Changing a minibinder against an Alkalibacillus response regulatory domain-containing protein

Target sequence: MGKLKAVVIDDESGVSLLMKELLTQDGFEVFTFANAIEAFKVVENEHIDIFFVDYLLPGMRGDHFIQEIREQGHKSPVILMTGLSKMQVKESSESTYQDVLEKPFSIKDVMDLIEQHVRKPQHHNV

Starting binder sequence: NEEEEIEELEEEIEEEYEQRQKIMRALREKLEEMIEKFEKDDGKNNEELEKEVEEFAKSLPDAAIFFIAVMIKLRSELADLKREAQ

Predicted complex (target, then binder):
Amino acid sequence: MGKLKAVVIDDESGVSLLMKELLTQDGFEVFTFANAIEAFKVVENEHIDIFFVDYLLPGMRGDHFIQEIREQGHKSPVILMTGLSKMQVKESSESTYQDVLEKPFSIKDVMDLIEQHVRKPQHHNV
Amino acid sequence: NEEEEIEELEEEIEEEYEQRQKIMRALREKLEEMIEKFEKDDGKNNEELEKEVEEFAKSLPDAAIFFIAVMIKLRSELADLKREAQ
Repeated sequence: MGKLKAVVIDDESGVSLLMKELLTQDGFEVFTFANAIEAFKVVENEHIDIFFVDYLLPGMRGDHFIQEIREQGHKSPVILMTGLSKMQVKESSESTYQDVLEKPFSIKDVMDLIEQHVRKPQHHNV
Repeated sequence: NEEEEIEELEEEIEEEYEQRQKIMRALREKLEEMIEKFEKDDGKNNEELEKEVEEFAKSLPDAAIFFIAVMIKLRSELADLKREAQ
């Protein structure tokens, strides 16, 4: 069993750079993409343990990306990254995501999501 | 109680500051390593490596700005919490 794998999709290079460094330090193999098309090519043939996806990607909303990877068979948790409040995201998108990471987010916000969705999920392992 | 919540947030702010300093230091060190490789490998694939160095270097200020925004948000939350405790 290799490293846990994370995907980060955000066209803000500073956010991607921080997320990559943070998750790498936490032991993940991290794949970063500025757009959904490049991400689809890589994730089609990879197991991914968690996705962090910007809600507003150029050319495609993040919730549409979620629908596409579910059709490919990915069942892993998807976290939407957004400058919108959780209420605004819930009102404007289908409920295909597992959680929201509001920008700007702290390191603790990210680590809490990793703990909740990857390391100690509700229905797996006591 | 509200006093415990304030103390927890103060600790979070301190930890966030320290961890982000470590991350930014690590990123700057990576940039320095990329520049060293560019200088040693002058004459091979220099154009591609130069672009990688430039893109990485341009991303550092954006990462730092994100950092500042996070600290402003956390300190605003702390101020709100202190007002509620009064």

All structures and outcomes here are computed, so each verdict reflects a predicted interface and not a measured affinity.

1. What does N1S/R20S/E55D do to the starting binder? Prediction: the mutant ranks far worse, and the model cannot place it reliably on the target. In the parent sequence, binder Asn1 (in a loop) and Glu55 (helix 2) have no lasting target contact, while Arg20 (helix 1) only grazes target Ile107. Such sparse contacts do not explain the loss.

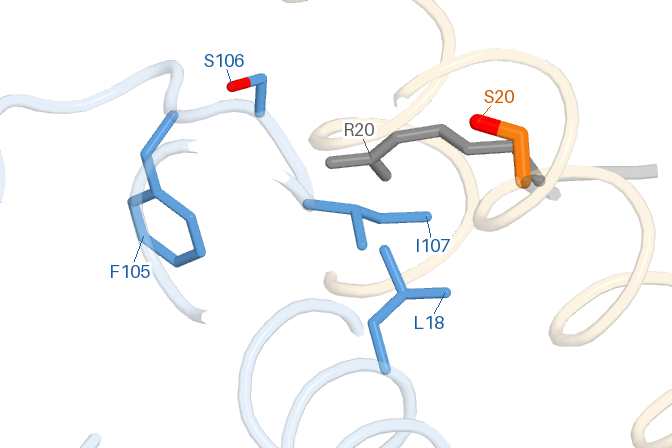
R20S overlaid on the parent pose near target Leu18, Phe105 and Ile107, with the old side chain gray, the new one orange and target residues blue. Only one of the repeated predictions is pictured each time, with dashes for its possible hydrogen bonds; the text follows the consensus of the predictions, so the two can differ.

2. How does Q19Y/L60Q/V70A fare? Prediction: it is very harmful, leaving no dependable binding pose. Binder Gln19 in helix 1 normally rests against target Ile107; in helix 2, Leu60 brushes target Leu17 and Val70 covers target Pro104, Phe105 and Ser106. Shrinking Val70 may remove useful nonpolar surface, but the other changes could matter as much.

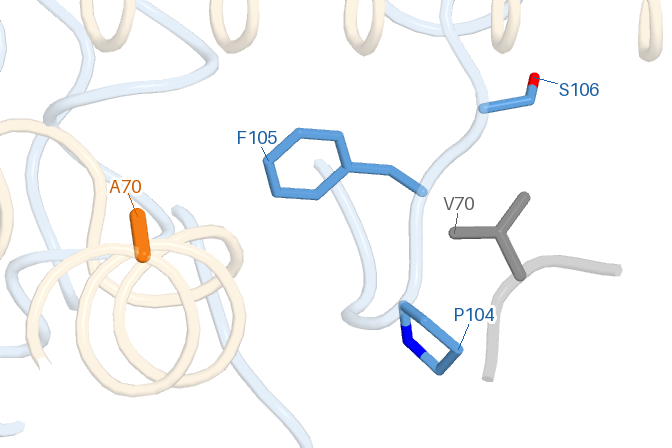
V70A overlaid on the parent pose beside target Pro104, Phe105 and Ser106.

3. What follows from E12W/A26R/S59Q? Prediction: the modelled interaction gets much weaker, and its geometry becomes uncertain. In the parent sequence, binder Glu12 lies against target Lys108, Ala26 just reaches target Glu21 and Gln25, and Ser59 hydrogen-bonds to target Ser13. Every replacement is larger, so crowding is one possible cause.

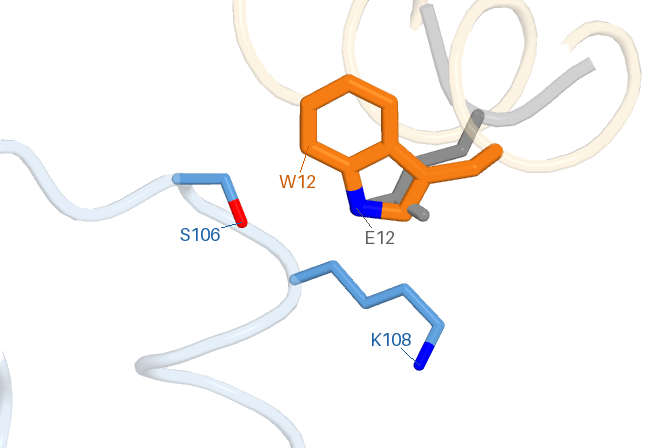
E12W superposed on the parent pose near target Ser106 and Lys108.

4. Suppose the changes are E12Y/R20K/F56W? Prediction: the ranking falls sharply, with no trustworthy complex. Binder Glu12 sits between opposing influences, the positive Lys108 and negative Asp109 of the target, and tyrosine would give up both attraction and repulsion. Lysine keeps the charge at binder position 20, while tryptophan enlarges the helix 2 ring that meets target Leu17. Their effects cannot be separated.

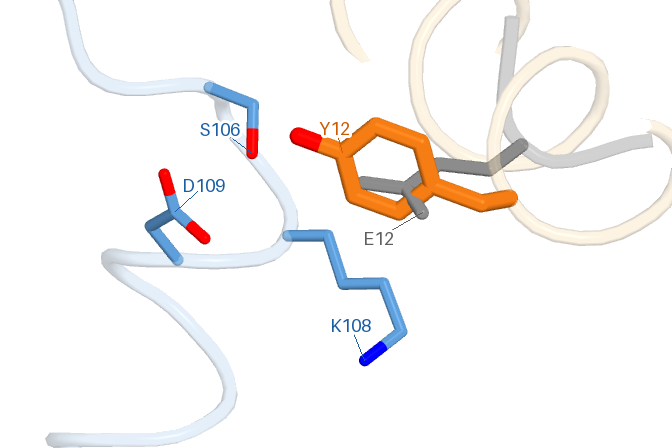
E12Y placed on the parent pose near target Ser106, Lys108 and Asp109.

5. Where does E16T/F66L/V70M land? Prediction: far below the parent sequence, without a credible pose. Binder Glu16 in helix 1 ordinarily contacts target Ser106 and Ile107 and hydrogen-bonds to the Ile107 backbone. Phe66 in helix 2 spans target Val15, Leu18, Pro104 and Phe105, with binder Val70 alongside. Leucine and methionine remain hydrophobic but may fit this patch poorly, and threonine may be too short for the hydrogen bond.

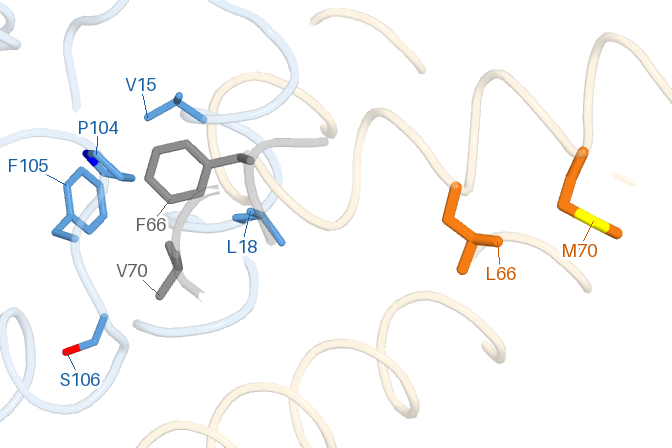
F66L and V70M overlaid on the parent pose by target Val15, Leu18, Pro104 and Phe105.

6. What about S59A alone, in helix 2? Prediction: the change is helpful, and the mutant becomes the parent sequence. Binder Ser59 hydrogen-bonds to target Ser13; alanine gives up that bond but still touches Ser13 and adds contact with target Leu17. A small nonpolar group seems to suit this spot better than a hydroxyl, and alanine's preference for helices may also contribute.

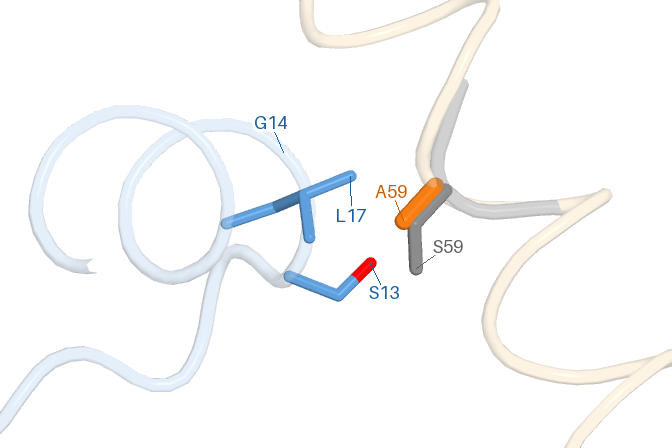
S59A with target Ser13, Gly14 and Leu17.

7. How does helix 1 respond to E12Q/E16L/L27I? Prediction: the mutant ranks much worse and cannot be docked with confidence. Two binder acids near target Ile107 and Lys108 disappear, and the leucine side chain cannot replace Glu16's hydrogen bond. Binder Leu27, which lies against target Leu17 and Glu21, also changes shape. Any of these could contribute.

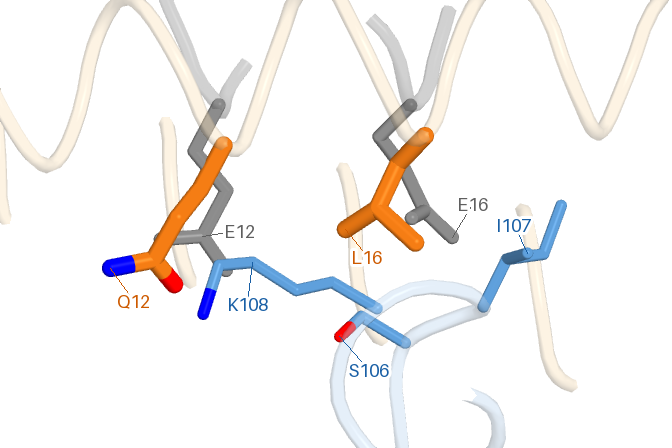
E16L and E12Q overlaid on the parent pose near target Ser106, Ile107 and Lys108.

8. What is the effect of E16N/L27V/A63V? Prediction: it is strongly harmful, and the binder's placement is unreliable. Asparagine is shorter than binder Glu16 and uncharged, so it may hold the target Ile107 backbone less well. Valine shortens binder Leu27 beside target Leu17 but enlarges Ala63, which faces target Gly14 and Leu18 from helix 2.

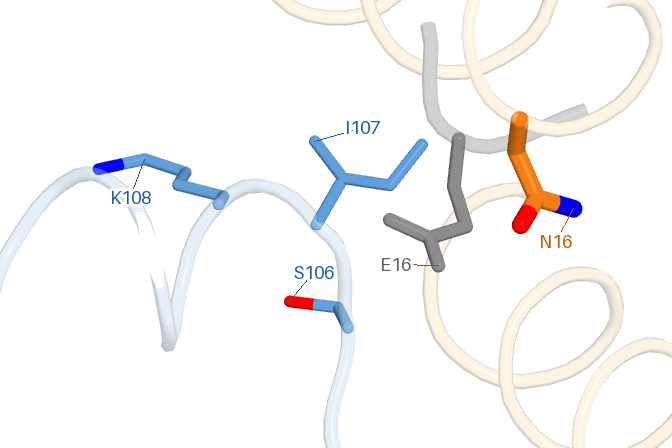
E16N beside target Ser106, Ile107 and Lys108.

9. And if the mutant is E16F/L27H/A59Q? Prediction: the modelled interaction weakens greatly, with no well-defined pose. Phenylalanine has no side-chain group to take over binder Glu16's bond to the target backbone. Histidine and glutamine meanwhile put polar groups where binder Leu27 and Ala59 meet target Leu17, plausibly a poor match for that oily side chain.

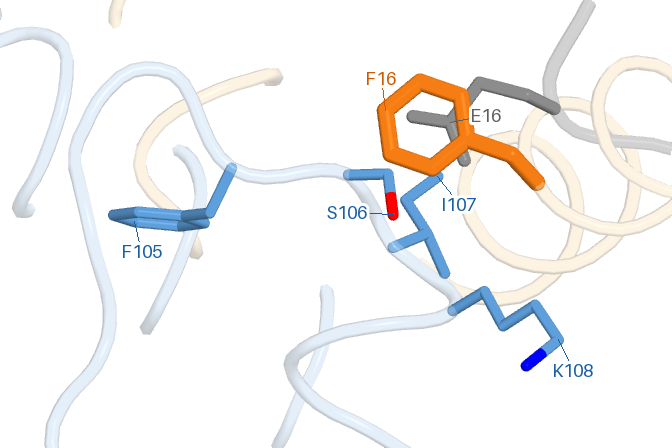
E16F superposed on the parent pose by target Phe105, Ser106, Ile107 and Lys108.

10. How does L27I/A59L/A63M compare? Prediction: it ranks far worse, and no convincing complex emerges. In the parent sequence, binder Ala59 and Ala63 lie close against the target helix bearing Ser13, Gly14, Leu17 and Leu18. Long side chains there might push the helices apart, although reshaping binder Leu27 could also be responsible.

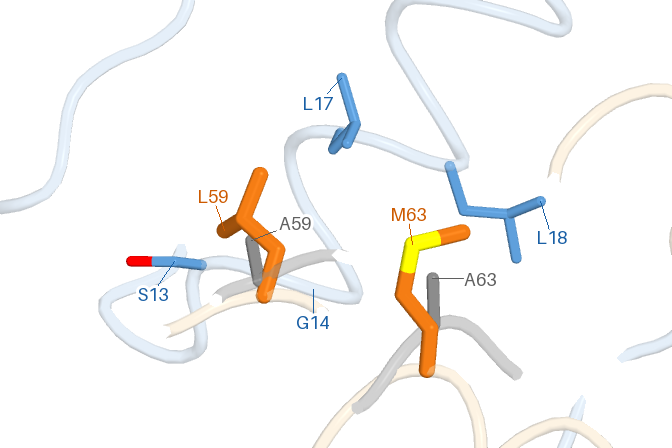
A59L and A63M facing target Ser13, Gly14, Leu17 and Leu18.

11. What does A63V do by itself? Prediction: it is harmless, ranking about level with the parent sequence, and is not kept. Binder Val63 retains alanine's contacts with target Gly14 and Leu18 and also reaches Leu17. There is evidently room for valine, which suggests that mutant 8 suffers mainly from its other changes.

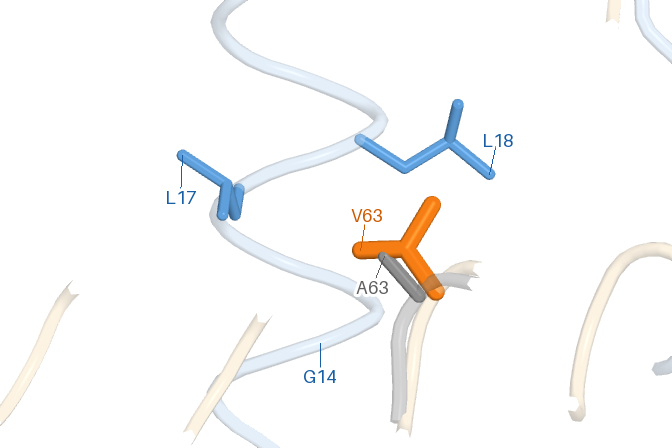
A63V against target Gly14, Leu17 and Leu18.

12. What comes of E16L/Q19I/R20K? Prediction: a steep drop in rank, with the pose left in doubt. Binder Glu16, Gln19 and, faintly, Arg20 all meet target Ile107. More hydrophobic side chains might seem apt beside an isoleucine, but leucine forfeits the hydrogen bond to its backbone. That loss is a candidate cause, though it is not isolated.

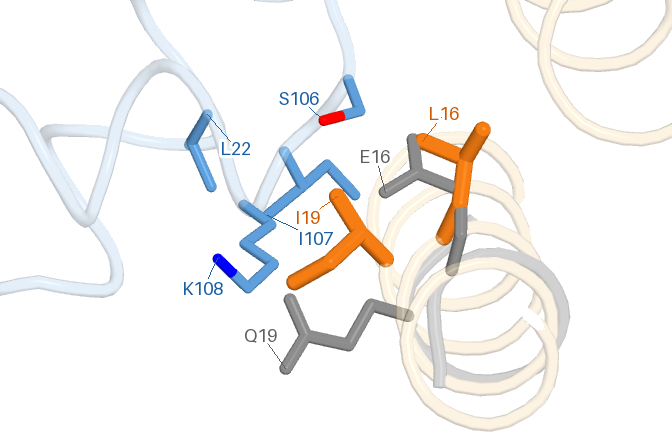
Q19I and E16L overlaid on the parent pose near target Leu22, Ile107 and Lys108.

13. How does helix 2 take D62E/A63V/L74Q? Prediction: the modelled interaction gets stronger, and all three changes enter the parent sequence. Binder Asp62 only skims target Ser13 and Gly14, whereas the longer Glu62 hydrogen-bonds to Ser13 and the Gly14 backbone and rests on Gly14. Val63 again adds target Leu17, and Gln74 grazes target Ser106 where leucine had no steady contact. Elsewhere, binder Glu12 is no longer close to the like-charged target Asp109, and binder Ile23 stops packing against target Ile107. Since A63V alone makes little difference, the new hydrogen bonds are a plausible but unproven source of the gain.

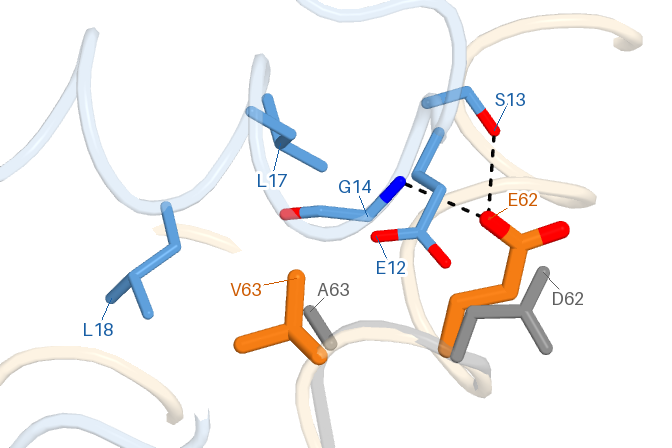
A63V and D62E with target Ser13, Gly14, Leu17 and Leu18.

14. What happens with Q19E/I23L/A59S? Prediction: the combination is very harmful and yields no reliable pose. It puts a charge on binder position 19 beside target Ile107, reshapes Ile23 against target Glu21 and Leu22, and restores the less favored serine at 59. The starting binder docks with that serine, so the reversal seems unlikely to be the whole explanation.

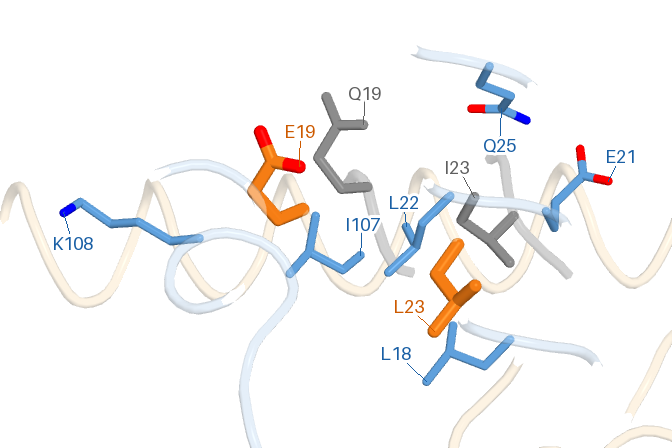
I23L and Q19E placed on the parent pose near target Glu21, Leu22 and Ile107.

15. Where does R20A/A26S/E50K rank? Prediction: it ranks better and is carried forward as the parent sequence. Binder Ala26 in helix 1 has only glancing contact with target Glu21 and Gln25, but serine's hydroxyl makes a hydrogen bond to Glu21. Position 20 still just brushes target Ile107, and position 50 in helix 2 has no steady contact before or after. The new bond is the visible difference, though the other changes could act through helix stability or overall charge.

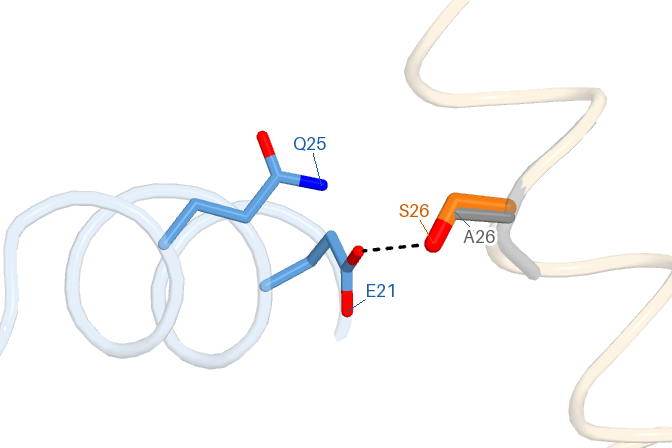
A26S beside target Glu21 and Gln25.

16. Does I23V, in helix 1, make a difference? Prediction: the change is essentially neutral, and the parent sequence stays. Binder Ile23 packs against target Glu21 and Leu22, while the smaller valine makes only light contact with these and with target Leu18 and Ile107. Looser packing here appears tolerable with a nonpolar side chain.

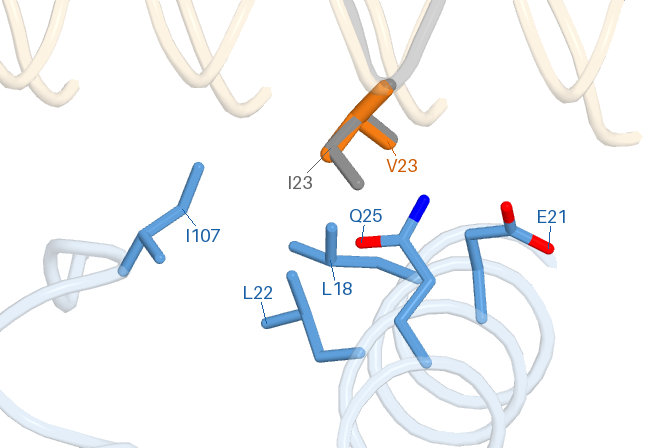
I23V among target Leu18, Glu21, Leu22 and Ile107.

17. What about I23E at the same position? Prediction: the mutant ranks far worse, and the model no longer settles on a pose. Glutamate would put a negative charge where binder Ile23 meets the acidic Glu21 and hydrophobic Leu22 of the target. Given that valine is tolerated, repulsion and the cost of burying a charge are likelier explanations than lost packing alone.

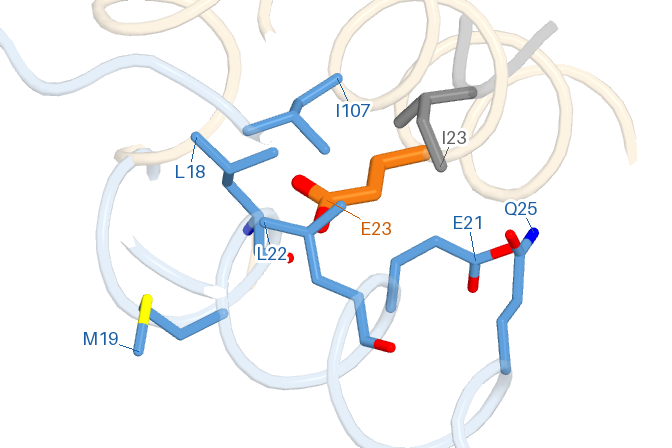
I23E overlaid on the parent pose near target Leu18, Glu21 and Leu22.

18. How does A69W in helix 2 fare? Prediction: it is harmless but brings no clear gain, so it is not adopted. Binder Ala69 and its tryptophan replacement both rest on target Pro104. The large ring finds no new partner, suggesting that this position lies at an open edge of the interface.

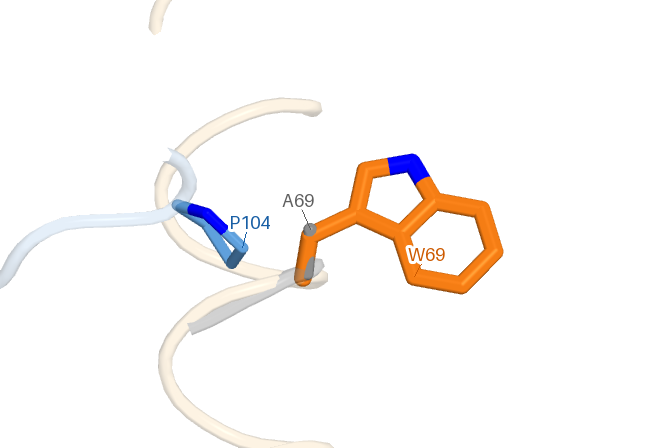
A69W next to target Pro104.

19. What does E16D/K30R/A59W do? Prediction: the modelled interaction gets much weaker, although a pose is retained. Binder Asp16 keeps the contacts with target Ser106 and Ile107, including the backbone hydrogen bond, and also bonds to the Lys108 backbone. Arg30 in helix 1 preserves lysine's salt bridge to target Glu21. Trp59 touches target Ser13 but loses Leu17; binder Glu62 loses its bond to Ser13, while Val70 gains contact with target Phe105. Bulk at 59 may disturb its surroundings, but it is not tested alone.

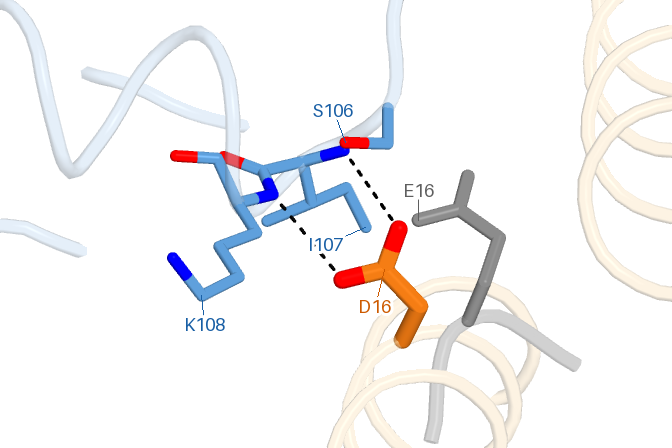
E16D with target Ser106, Ile107 and Lys108.

The best design overall is mutant 15, which carries R20A/A26S/E50K/S59A/D62E/A63V/L74Q. It ranks far better than the starting binder, and its interface is predicted with confidence.

Final binder sequence: NEEEEIEELEEEIEEEYEQAQKIMRSLREKLEEMIEKFEKDDGKNNEELKKEVEEFAKALPEVAIFFIAVMIKQRSELADLKREAQ

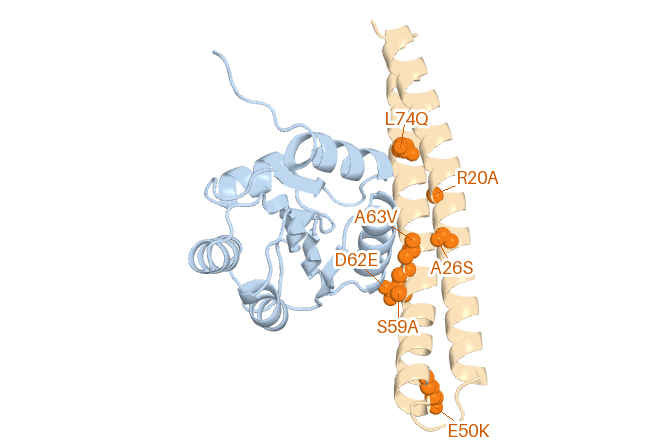
The whole final complex, with the target pale blue, the binder pale orange and side chains that differ from the start as orange spheres.

What does this target want from a binder? The predictions favor a nonpolar center supplied largely by helix 2. Binder Phe66 covers target Val15, Leu18, Pro104 and Phe105, Phe67 meets Leu18 and Ile107, and Val70 lies on Pro104 and Ser106. Target Leu17 is surrounded by binder Leu27, Phe56, Ala59 and Val63. Alanine is preferred to serine at 59, alanine or valine suits 63, and isoleucine or valine suits 23.

Around that center, the models favor polar groups that reach specific partners. Binder Glu62 hydrogen-bonds to target Ser13 and the Gly14 backbone, while Glu16 and Lys73 bond to the backbones of target Ile107 and Pro104, respectively. Binder Ser26 and Lys30 hold target Glu21 by a hydrogen bond and a salt bridge, and binder Glu12 forms a salt bridge with target Lys108.

The clearest thing the predictions advise against is an acid at binder position 23, while extra bulk at 69 earns nothing. Large residues at 59 and replacements of Glu12, Glu16, Gln19 or Leu27 appear only in mutants that rank far worse, but always alongside other changes, so they call for caution without being individually ruled out.